# A nanobody against the N-terminal surface of an NADH-quinone oxidoreductase

The surface covered by this nanobody lies at the N-terminus of its target, an NADH-quinone oxidoreductase from Chloroflexota. It comprises an exposed strand, the helix that follows, and nearby loop residues. All structures and outcomes here are computational predictions, untested by experiment.

Target sequence: MSVVIHSRSLYQVAEFLKNTPGLDFDYLTNLAAVDYLDYFEVVYHLVSLKHNHSLVLKTRCYDRDKPVVPSVVSLWRAADFQEREAYDLMGIVFQGHPNLKRLLLWEGFVGHPLRRDYL

Starting nanobody sequence: QVQLVESGGGLVQTGGSLRLSCAASGRTSSINAMGWFRQAPGKEREFVSSIVFKFEALFYANSVKGRFTISRDNAKNTVYLQMNSLKAEDTAVYYCAALVDPDLLIMREENVDYWGQGTQVTVSS

Co-folded model of the target and the binder:
Amino acid sequence: MSVVIHSRSLYQVAEFLKNTPGLDFDYLTNLAAVDYLDYFEVVYHLVSLKHNHSLVLKTRCYDRDKPVVPSVVSLWRAADFQEREAYDLMGIVFQGHPNLKRLLLWEGFVGHPLRRDYL
Amino acid sequence: QVQLVESGGGLVQTGGSLRLSCAASGRTSSINAMGWFRQAPGKEREFVSSIVFKFEALFYANSVKGRFTISRDNAKNTVYLQMNSLKAEDTAVYYCAALVDPDLLIMREENVDYWGQGTQVTVSS
């Protein structure tokens, strides 16, 4: 099952998926960003070991100049470095991330090399 | 007090497209989600796609991901299922479903409050 949602609702839906009895999505196994040119998409792979089910959560951000989505680090600590990686390479800002700075590139590096419009 | 009427079913070749519509009437303000289930001959009815109105959240079964798109026209109380790249496995009766309970995020057959009569989709090779 997959879910597509606007970034303004991402945190509320993610919190429901984690904390609702019968859902209990306690594990974020992967977080990735994709550039479709018309928008950025952040993809979250969620797993409940208790119920042996999985879900793909997707959020879309249409502002290429100021792409912002809520951070989910407060829900899944595994998101910490993966959000930093997406910020570093795609320029997506994860609002509320405790330490959002470049992970793979040096701090003086200009641009975000995985964007489709880089160079 | 809610009625659901499906339309847009029919016969189409593999690789083709169809658009299903579900118009809601009656006490439509009580609806918090609408979606689609399907039932192939000799199989149980299965979830296809839904939209939760409060969050504008679009849900898809794995079998239809990337091929089907759900959308809503608020002014007409109508939900659409755009079905692209159709396969023989998509042959089924498609049922519109509506959910009233605002605390349920995931639509399941046992928590659906209102069902449509169904529309036949047949995909031939």

Residues are numbered sequentially along each chain, without an antibody numbering scheme. Initially, the binder's L58 and Y60 form backbone hydrogen bonds with the target's V4 and S2, while its F55 rests on the helix and its E56 forms a salt bridge with the target's R8. CDR3 supplies the hydrophobic pair L105 and I106.

Each step modifies the current lead, the best design so far, and is compared with it. All substitutions are in the binder.

## CDR3 and the hydrophobic patch

The first step substitutes I to L at position 106. With leucine installed, the nanobody is predicted to be an inferior binder. I106 lies against the target's M1 and L23, whereas leucine reaches only L23, and the binder's Y60 also loses its packing on the target's V4. The two side chains are isomers, so branching probably matters more than size here. Isoleucine stays.

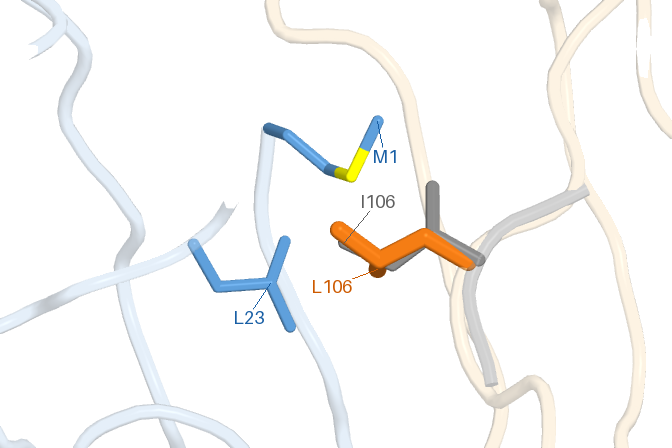
I to L at position 106 beside the target's M1 and L23, with the old side chain gray, the new one orange and target residues blue. Each close-up shows one of several predicted models, with close polar atoms joined by dashes; the text counts only contacts that most of the models share.

With V to L at position 100, the binder is expected to bind about as tightly. Neither side chain makes a persistent contact with the target, so the extra carbon has no evident surface to bury against it. The current lead is unchanged.

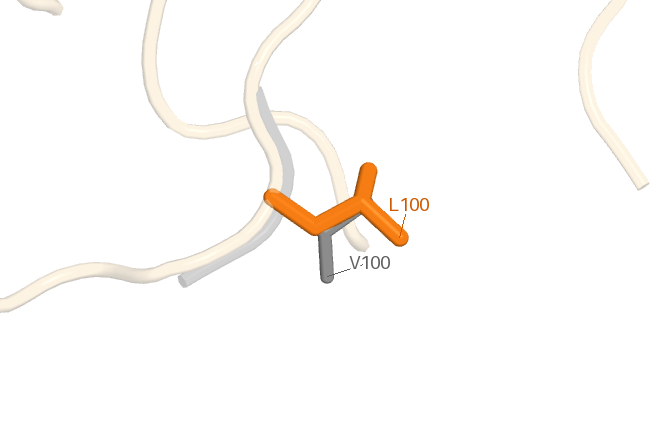
V to L at position 100, with no target residue near enough to draw.

Next comes L to I at position 105, and the variant's predicted affinity decreases. Leucine touches both F16 and L17 on the target's helix, but isoleucine retains only F16. Branching closer to the backbone may prevent it from spanning the pair. Leucine is retained.

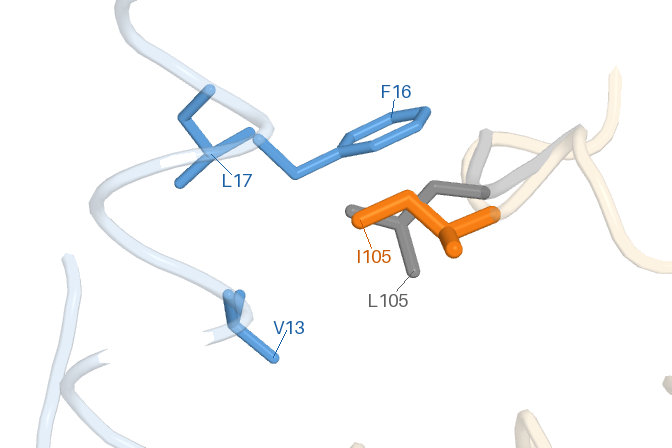
L to I at position 105, with the target's V13, F16 and L17.

Under D to N at position 103, interaction with the target is predicted to be favoured. Aspartate has no stable target contact, and asparagine only grazes the target's F16. Removing a charge near a hydrophobic patch may lower the cost of shedding water, although so faint a contact explains little. This variant becomes the current lead.

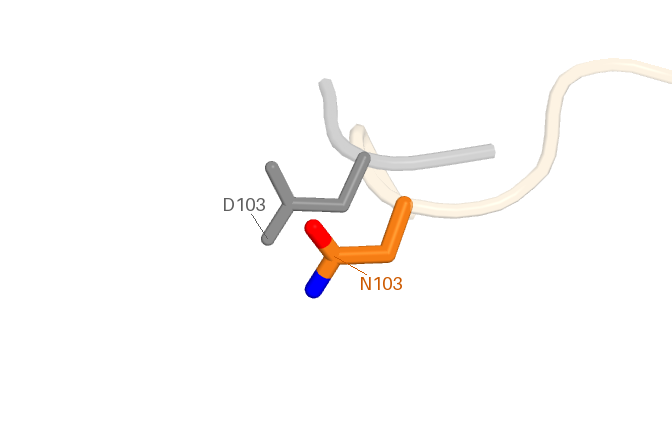
D to N at position 103, with no target residue in drawing range.

The same exchange, D to N at position 101, likely makes the binder neither tighter nor looser. Neither residue engages the target consistently, and the result suggests that removing negative charge from CDR3 is not helpful everywhere. D101 stays.

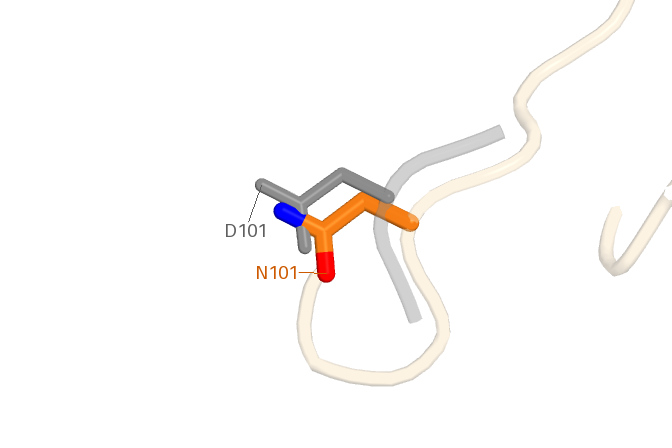
D to N at position 101, shown without target residues because none is close.

## The loops around the helix

For F to Y at position 55 in CDR2, the predicted effect on binding is favourable. In the current lead, phenylalanine packs against the target's Q12 and V13 and makes a backbone hydrogen bond to S9. Tyrosine preserves these and also packs against S9. Its hydroxyl-bearing ring may suit this partly polar surface, but phenylalanine also touches S9 in the starting model, so that contact is an incomplete explanation. Y55 is carried forward.

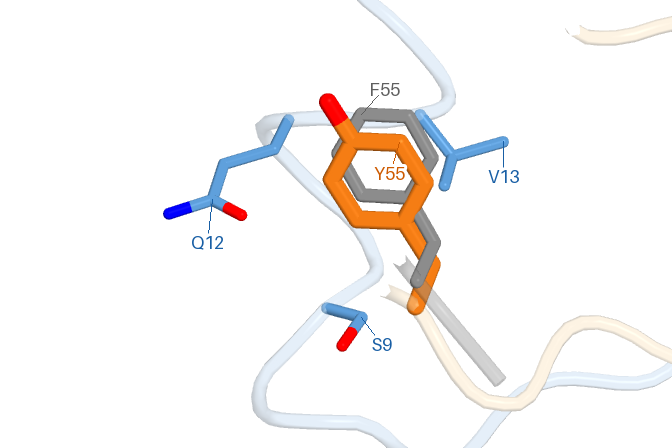
F to Y at position 55, with the target's S9, Q12 and V13.

With L to P at position 105, the model yields a far inferior binder. Like isoleucine, proline keeps the target's F16 and loses L17. It also restricts the backbone and lacks an amide hydrogen, which may account for the larger penalty. The current lead keeps L105.

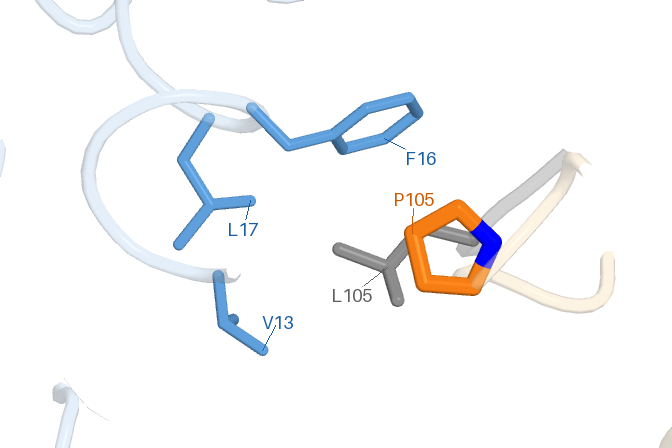
L to P at position 105, with the target's V13, F16 and L17.

The next step combines V to L at position 100 with L to I at position 104, and the binder is expected to bind more tightly. Neither position contacts the target steadily before or after, so any effect is presumably indirect, perhaps through the shape of CDR3. L100 alone appears neutral in an earlier lead, but I104 is never tested alone, so neither can be given the credit. Both enter the current lead.

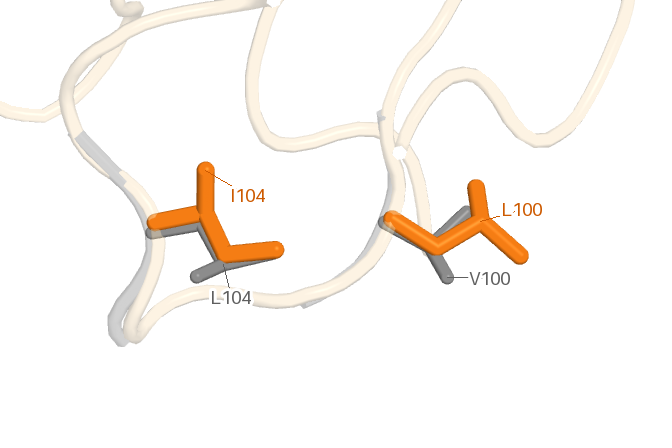
V to L at position 100 and L to I at position 104, with no target residue close enough to show.

## CDR2 across the strand and helix

With E to W at position 56 and F to Y at position 59, predicted affinity falls sharply. The model cannot place this variant reliably, so its contacts are unknown. In the current lead, E56 pairs with the target's R8 and F59 covers the target's M1 and V3. Tryptophan cannot form that salt bridge, and tyrosine brings a hydroxyl to a nonpolar site. Either could be responsible, and neither is kept.

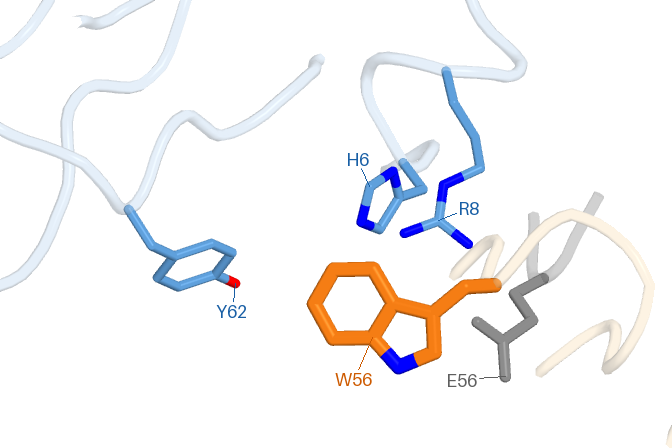
E to W at position 56, with the target's H6, R8 and Y62.

Under Y to N at position 55, the modelled interaction is strongly disfavoured. Asparagine gives up packing on the target's S9, Q12 and V13 and touches I5 instead. The binder's L58 gains packing on the target's V4, but its L105 loses L17. A small amide seems unable to replace the ring's broad surface, and tyrosine stays.

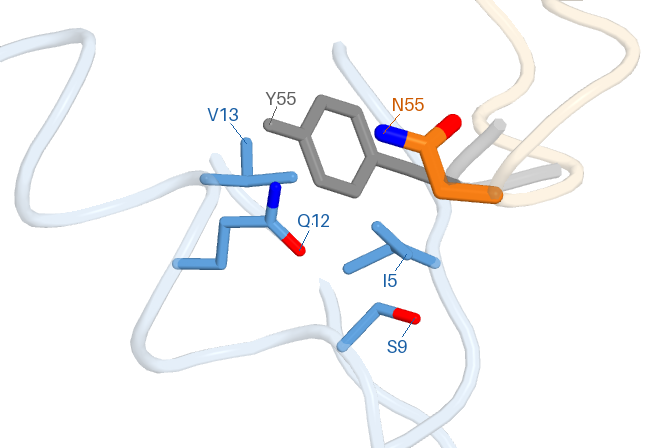
Y to N at position 55, with the target's I5, S9, Q12 and V13.

Substituting L to W at position 58 likely makes a much looser binder. The backbone hydrogen bond to the target's V4 survives, tryptophan adds packing on V4 and H6, and the binder's E56 also reaches H6. However, the binder's I106 loses the target's M1. The bulky indole may shift the nanobody, gaining local contact at the expense of the overall fit. L58 is retained.

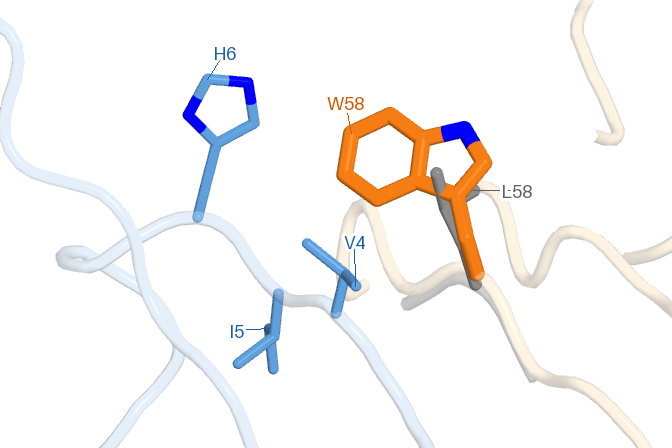
L to W at position 58, with the target's V4, I5 and H6.

For Y to T at position 55, the prediction is strongly unfavourable. Threonine makes a backbone hydrogen bond to the target's S9, but of tyrosine's packing partners it keeps only V13. Again the binder's L58 gains packing on V4 while its L105 loses L17, suggesting that position 55 influences how CDR3 sits. The current lead stands.

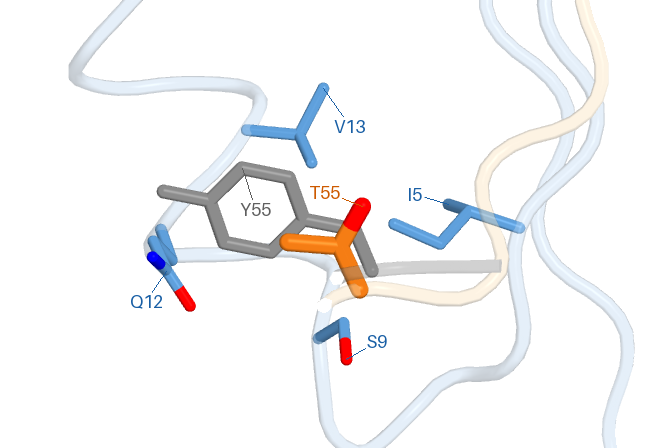
Y to T at position 55, with the target's I5, S9, Q12 and V13.

With L to I at position 58 and F to I at position 59 installed, the nanobody is predicted to be a far inferior binder. I58 keeps the backbone bond to the target's V4, and I59 still touches M1 and V3, so the contacts do not explain the loss. Altered branching or the missing ring could matter, but the two effects cannot be separated. Both substitutions are discarded.

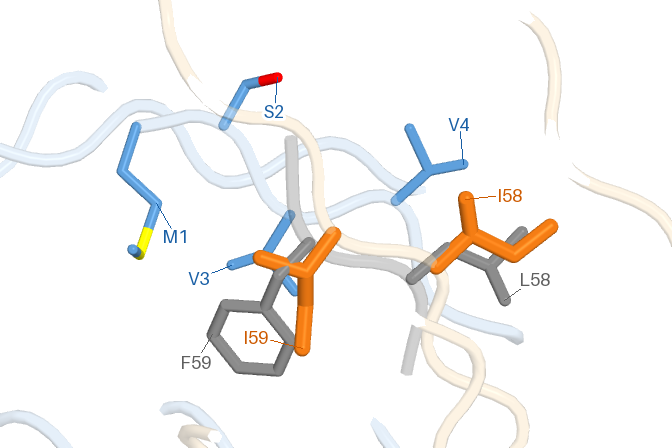
L to I at position 58 and F to I at position 59, with the target's M1, S2, V3 and V4.

With Y to S at position 55, the binder is expected to bind much less tightly. Serine makes a backbone hydrogen bond to the target's S9 but loses all of tyrosine's packing, and the binder's L105 again leaves L17. A hydroxyl without the ring appears insufficient, so Y55 stays.

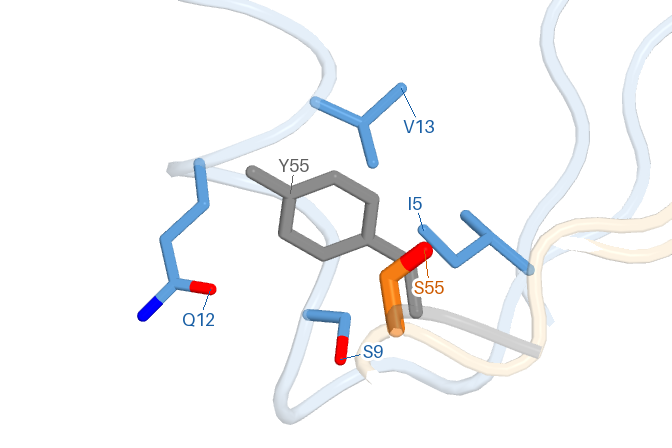
Y to S at position 55, with the target's I5, S9, Q12 and V13.

With Y to L at position 55, computed affinity drops steeply. Leucine packs on the target's S9 and makes a backbone hydrogen bond to it, but misses Q12 and V13, while the binder's L105 loses L17. Hydrophobicity alone seems unable to replace a long, flat ring. Tyrosine is kept.

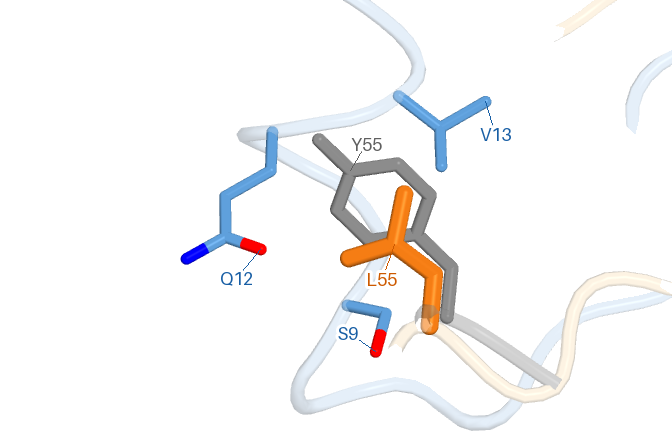
Y to L at position 55, with the target's S9, Q12 and V13.

## The assembled interface

The best design carries F to Y at position 55, V to L at position 100, D to N at position 103 and L to I at position 104. It has a confidently modelled interface and is predicted to bind far better than the starting nanobody.

Final nanobody sequence: QVQLVESGGGLVQTGGSLRLSCAASGRTSSINAMGWFRQAPGKEREFVSSIVFKYEALFYANSVKGRFTISRDNAKNTVYLQMNSLKAEDTAVYYCAALLDPNILIMREENVDYWGQGTQVTVSS

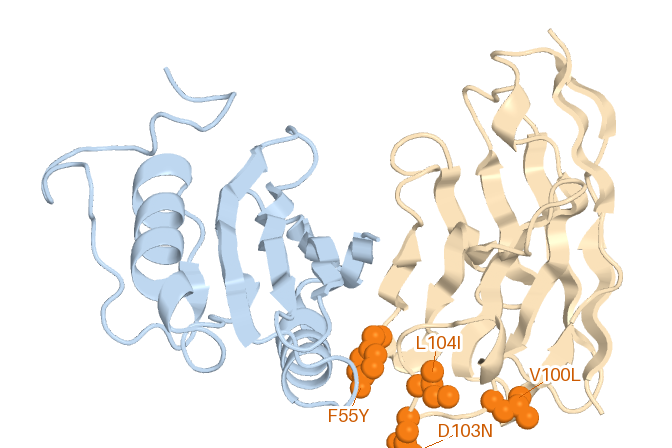
The final complex, with the target pale blue, the binder pale orange and side chains that differ from the start as orange spheres.

## What this target wants

On the target's helix, the predictions favour an aromatic ring at binder position 55, preferably tyrosine, covering S9, Q12 and V13. They also favour leucine at 105 to span F16 and L17, and isoleucine at 106 to bridge M1 and L23. Nearby, they prefer neutral N103 and the combination of L100 with I104.

Along the target's strand, the favoured design keeps backbone pairing through L58 and Y60, F59 over M1 and V3, and E56 opposite R8, although E56 and F59 are tested only in paired substitutions. The predictions argue against nonaromatic residues at 55, tryptophan at 58, proline at 105, and swapping leucine and isoleucine at 105 or 106.